# Reading the interface between a minibinder and a viral Rep protein

The target is the endonuclease domain of Beet curly top virus replication-associated protein (Rep): RIQAKNIFLTYPQCSLSKEEALEQIQGIQLSSNKKYIKIARELHEDGQPHLHVLLQLEGKVQITNIRLFDLVSPTRSAHFHPNIQGAKSSSDVKSYVDKDGDTIEWGEF

The starting binder has 64 residues: QSFDALFPPSAFNGLPPEDGRHMREVLRVRFEHARETGFSVAEIERNLRELLRLVKATARRAAQ

A model of the two together, with the target as the first chain:
Amino acid sequence: RIQAKNIFLTYPQCSLSKEEALEQIQGIQLSSNKKYIKIARELHEDGQPHLHVLLQLEGKVQITNIRLFDLVSPTRSAHFHPNIQGAKSSSDVKSYVDKDGDTIEWGEF
Amino acid sequence: QSFDALFPPSAFNGLPPEDGRHMREVLRVRFEHARETGFSVAEIERNLRELLRLVKATARRAAQ
Repeated sequence: RIQAKNIFLTYPQCSLSKEEALEQIQGIQLSSNKKYIKIARELHEDGQPHLHVLLQLEGKVQITNIRLFDLVSPTRSAHFHPNIQGAKSSSDVKSYVDKDGDTIEWGEF
Repeated sequence: QSFDALFPPSAFNGLPPEDGRHMREVLRVRFEHARETGFSVAEIERNLRELLRLVKATARRAAQ
């Protein structure tokens, strides 16, 4: 169980585009409004893409089902389950997500 | 109405069976969370049907 307003998601071996992931994450109905989303795409050493997501909410949300942020790819028969972490400081996570520059953003940090 | 009534397995026809099962599972988790959070069934259905429509459209383009 996680209760946080700053949520860091890591999707290993996720072939969704940053834009597809953003659309699917935006569609998740939560008890607090989404304030800011940043998504980075990063190639792992074996060439497999990873997505990292900073999701900042206006207030704390409780997450009881760890599959809530799962994404799907209709073209690869794949189900993407992330590692989920609550973060007290979004600035440190944002710097980590920024490191390679292959990013998109939504909202106001 | 229940999730199974709104999103029976047949609602996922047009996707390969494995993809349909994955998608239905994702929608179920989102439905249950949104109901627990206090969203109305109508709000949730609209949201989830839009996601399903987008996924099916992407799958159709990939198959062409």

The target site spans a helix carrying Glu20 to Gly27, the loop from Ile28 to Ser31, and strands and loops from Gln62 to His79. The binder meets it mainly with two helices. Every structure and outcome here is computed, and none is measured. Each variant adds swaps to the working design, the best one so far.

## Helix 2 beside the target's Gln29

Problem: Would you expect N47Y to loosen the binder's hold?

Solution: Yes, the predicted hold loosens greatly. Binder Asn47 hydrogen-bonds to target Gln29 and the Gly27 backbone; with tyrosine, no reliable binding arrangement emerges. The ring may be too bulky for this polar spot.

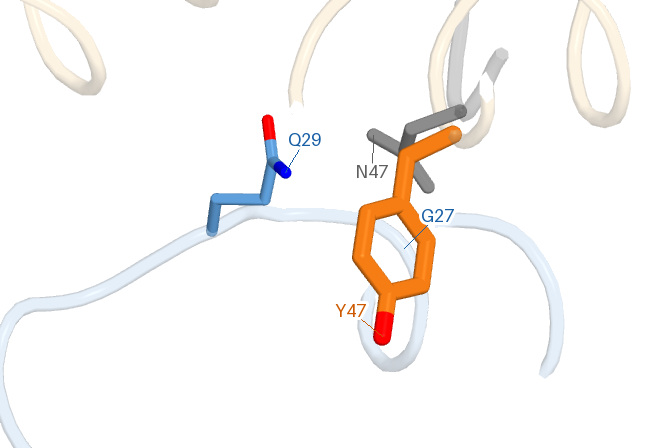
N47Y beside target Gly27 and Gln29, with the old side chain gray, the new one orange and target residues blue. The close-ups each come from a single predicted structure, whose polar contacts are dashed; the description keeps to bonds found in a majority of the models.

Problem: Where does I44H land relative to the working design?

Solution: Far below it in predicted binding. Binder Ile44 only grazes target Gln29, yet the histidine variant cannot be placed with confidence. So faint a contact does not explain the drop.

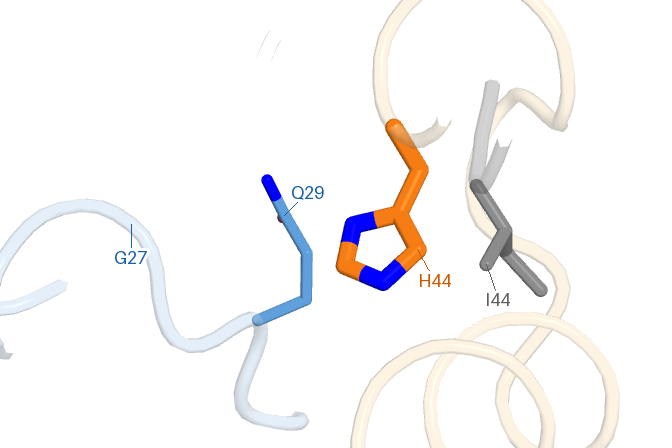
I44H beside target Gly27 and Gln29.

## Around the target's Val72 to His79

Problem: Your budget covers only variants predicted to improve binding. Does D19S with H22R and V29A qualify?

Solution: It doesn't; predicted binding is flat. In helix 1, Ser19 trades aspartate's hydrogen bond to target Ser77 for bonds to the target backbone from Pro74 to Arg76. Binder Arg22 loses target Ala78, and the smaller Ala29 loses target Asn65 and Leu68. Gains and losses may cancel.

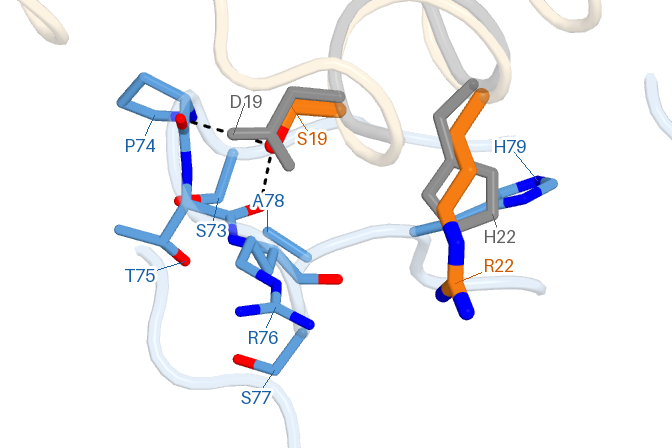
D19S and H22R along target Ser73 to His79.

Problem: Would V55L, in helix 2, loosen the hold?

Solution: No, the modelled hold tightens slightly, and the swap is kept. Binder Val55 rests on target Pro74, whereas leucine meets target Gln24 and Val72. Its longer nonpolar chain plausibly fills that space better.

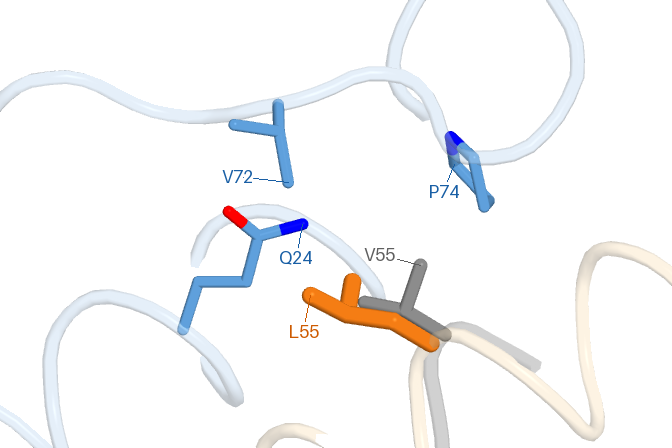
V55L among target Gln24, Val72 and Pro74.

Problem: Where does D19S alone land against the new working design?

Solution: Above it in the predictions, so it carries forward. Binder Asp19 bonds to the backbone of target Ser77, while serine bonds to that of target Ser73. A small, neutral hydroxyl may suit backbone carbonyls better than a negative charge does. Binder Glu25 also regains a salt bridge to target Arg67.

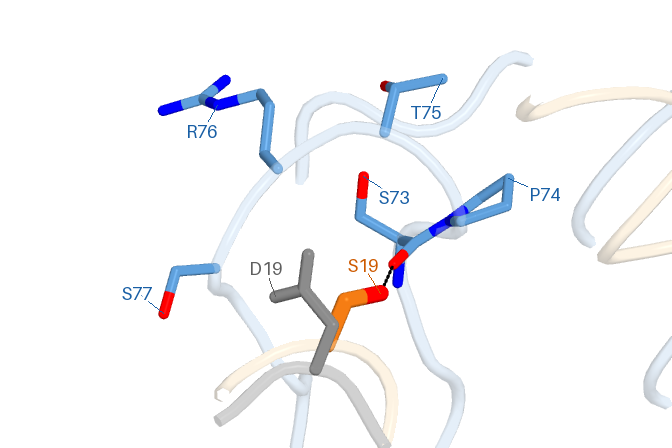
D19S beside target Ser73 to Ser77.

Problem: Does M23L with V26Y and V29S earn a place in your budget?

Solution: It doesn't; predicted binding goes down. Binder Leu23 keeps methionine's partners, and Tyr26 spreads from target Asp70 onto Leu71, Val72 and His79. However, binder Ser29 gives up valine's contact with target Arg67, and the Glu25 salt bridge disappears. No single swap can be blamed.

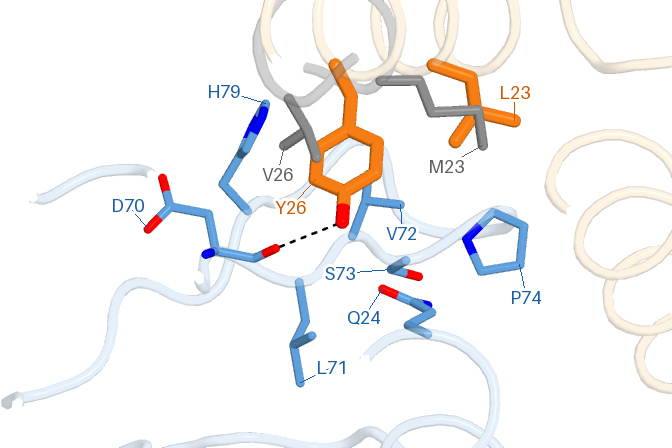
V26Y and M23L near target Asp70, Val72, Pro74 and His79.

## Across both binder helices

Problem: Would M23N, H33E and N47D together loosen the hold?

Solution: Yes, the computed hold loosens sharply. Binder Asn23 exchanges packing on target Pro74 for a bond to the Ser73 backbone. Binder Glu33 keeps target Leu68 and adds Asn65, while binder Asp47 loses the bond to target Gly27. Aspartate lacks asparagine's hydrogen-bond donor, which may contribute.

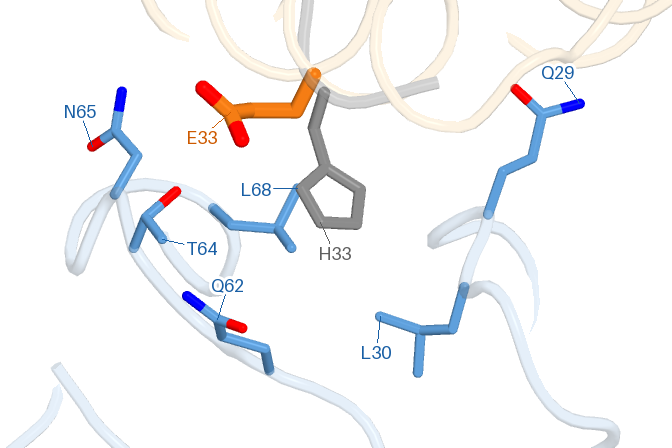
H33E near target Asn65 and Leu68.

Problem: Where does H22L with R30E and T58V land?

Solution: Far below the working design, with no dependable predicted complex. Beforehand, binder His22 touches target Ala78 and His79, binder Thr58 touches target Pro74, and binder Arg30 lies on target Ile28 while bonding to the Gln24 backbone. Reversing arginine's charge is a plausible cause, though untested alone.

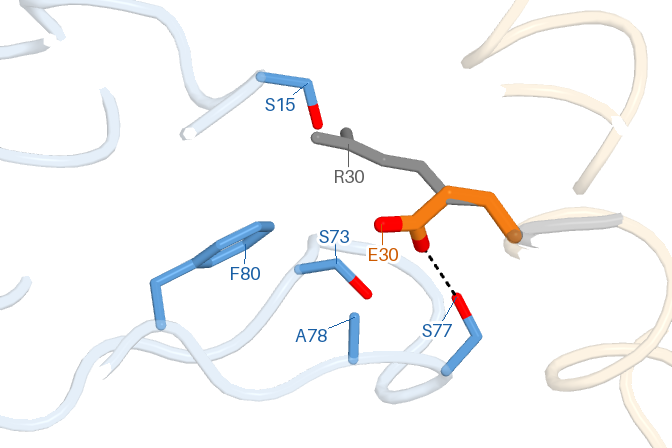
R30E, with the old binder laid onto the new pose, near target Ser15, Ser73, Ser77, Ala78 and Phe80.

Problem: Does T37Q with L54W and L55M qualify for your budget?

Solution: It qualifies; predicted binding rises slightly, and all three swaps stay. Binder Gln37 hydrogen-bonds to target Ser31, which threonine only touches. Binder Trp54 extends beyond target Glu23 to Glu20, and binder Met55 adds target Val72 to Gln24 and Pro74. Wider coverage may help, but the credit belongs to the set.

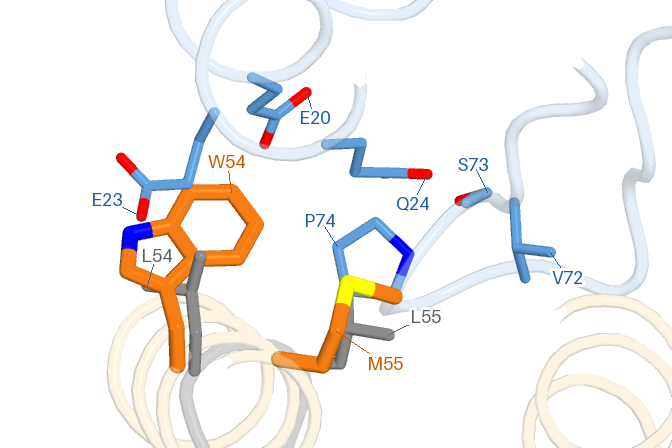
L55M and L54W against target Glu20, Glu23, Gln24, Val72 and Pro74.

Problem: Would you expect M23F to loosen the hold?

Solution: No, the predicted hold is about unchanged, so binder Met23 stays. Both side chains lie against target Val72, which apparently accepts either nonpolar shape.

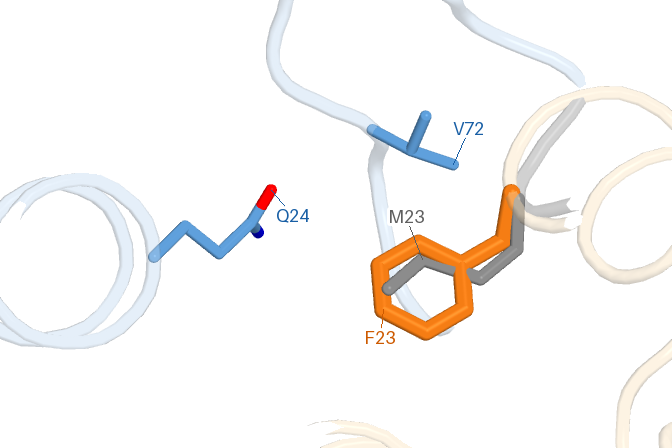
M23F beside target Gln24 and Val72.

Problem: Where does E43Q, in helix 2, land?

Solution: On par with the working design in the predictions, and it is not kept. Binder Glu43 merely brushes target Gln29. Glutamine bonds to it through the binder backbone, but binder Asn47 loses its own bond there, perhaps an even exchange.

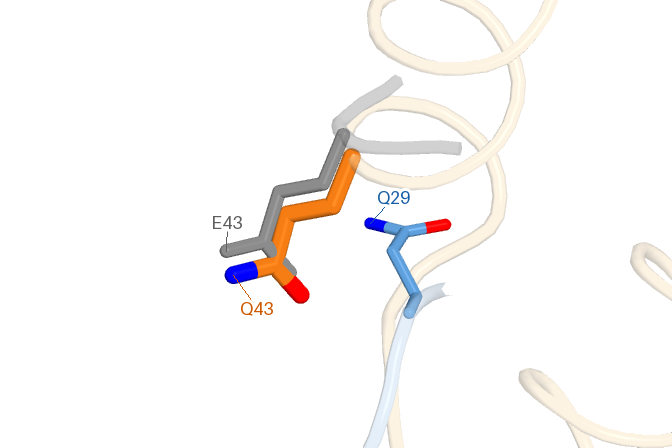
E43Q beside target Gln29.

## The target's strands and the Pro74 loop

Problem: Is V26Y with M55G and T58N worth your budget?

Solution: It isn't; predicted binding falls steeply. Binder Tyr26 retains valine's partners and adds a bond to the target's Asp70 backbone, while binder Asn58 still meets target Pro74. Binder Gly55, lacking a side chain, loses target Gln24 and Val72 and scarcely reaches Pro74. Lost packing and glycine's poor helix-forming tendency may both matter.

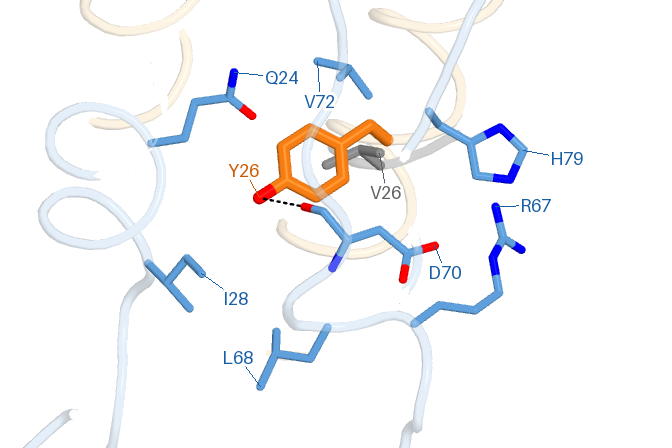
V26Y among target Asp70, Val72 and His79.

Problem: Would H22N loosen the hold?

Solution: No, the modelled hold is much the same, and binder His22 stays. Asparagine keeps target Val72 and His79 and replaces packing on target Ser77 with a backbone hydrogen bond. The ring seems dispensable.

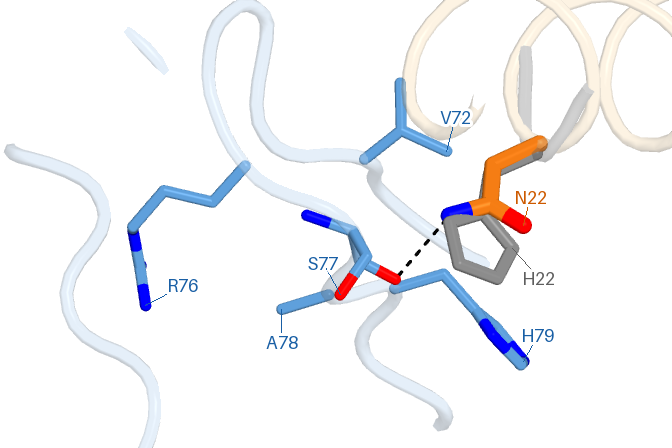
H22N near target Val72, Ser77 and His79.

Problem: Where does V29Y with F39H and M55Y land?

Solution: Far below the working design in predicted binding. Binder Tyr29 keeps target Arg67 but loses Asn65. In the binder's loop, His39 only skims target Gln29 and Leu30, where phenylalanine packs. Binder Tyr55 keeps methionine's partners and bonds to target Gln24. The lost packing may outweigh that bond.

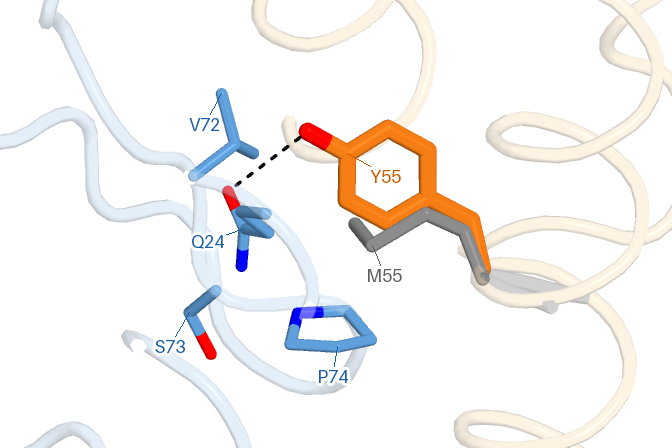
M55Y among target Gln24, Val72 and Pro74.

Problem: Does H22E with V29Y and Q37S qualify for your budget?

Solution: It doesn't; predicted binding goes down. Binder Glu22 leaves target Ser77 and gains hydrogen bonds to target His79. Binder Tyr29 again loses target Asn65, and binder Ser37, probably too short, loses the bond to target Ser31. These effects cannot be separated.

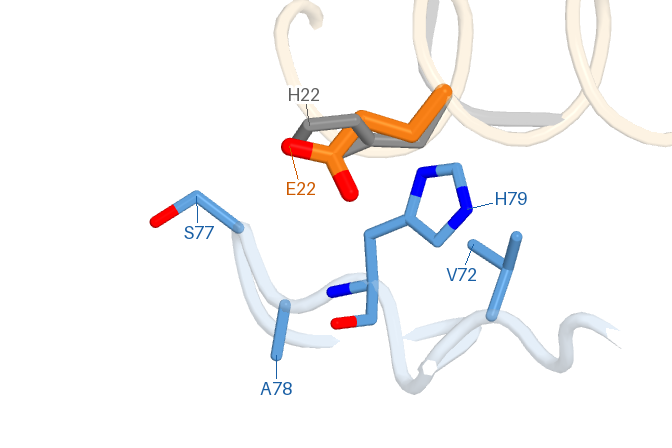
H22E near target Val72, Ser77 and His79.

## The whole interface

The best design carries D19S, T37Q, L54W and L55M. It has a confidently modelled interface and is predicted to bind far better than the start.

Its sequence is: QSFDALFPPSAFNGLPPESGRHMREVLRVRFEHAREQGFSVAEIERNLRELLRWMKATARRAAQ

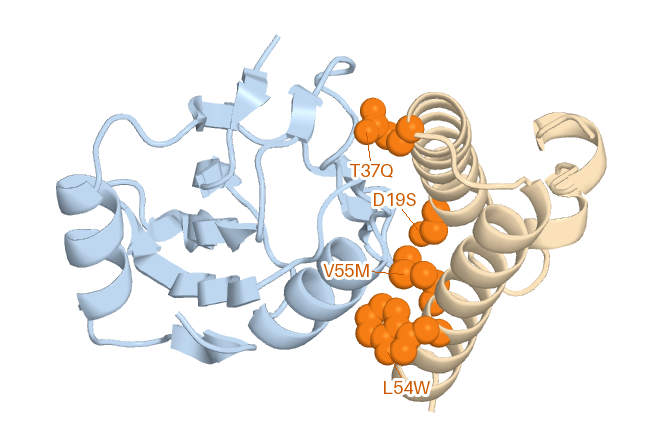
The final complex, with the target pale blue, the binder pale orange and side chains that differ from the start as orange spheres.

In binder helix 1, the predictions favor a small hydroxyl at position 19, facing the target's backbone, and a nonpolar residue at 23, against target Val72. Position 22 accepts histidine or asparagine. Binder Val26, Val29, Arg30 and His33, with Phe39 in the loop, look worth keeping, although they are only ever changed in groups.

In helix 2, the predictions favor Asn47's neutral amide and a long, flexible nonpolar chain at 55, either leucine or methionine, the latter alongside binder Trp54 and Gln37. They disfavor tyrosine at 47 and histidine at 44. With less certainty, they also argue against acids at binder positions 30, 33 and 47, tyrosine at 26 or 29, and glycine or tyrosine at 55.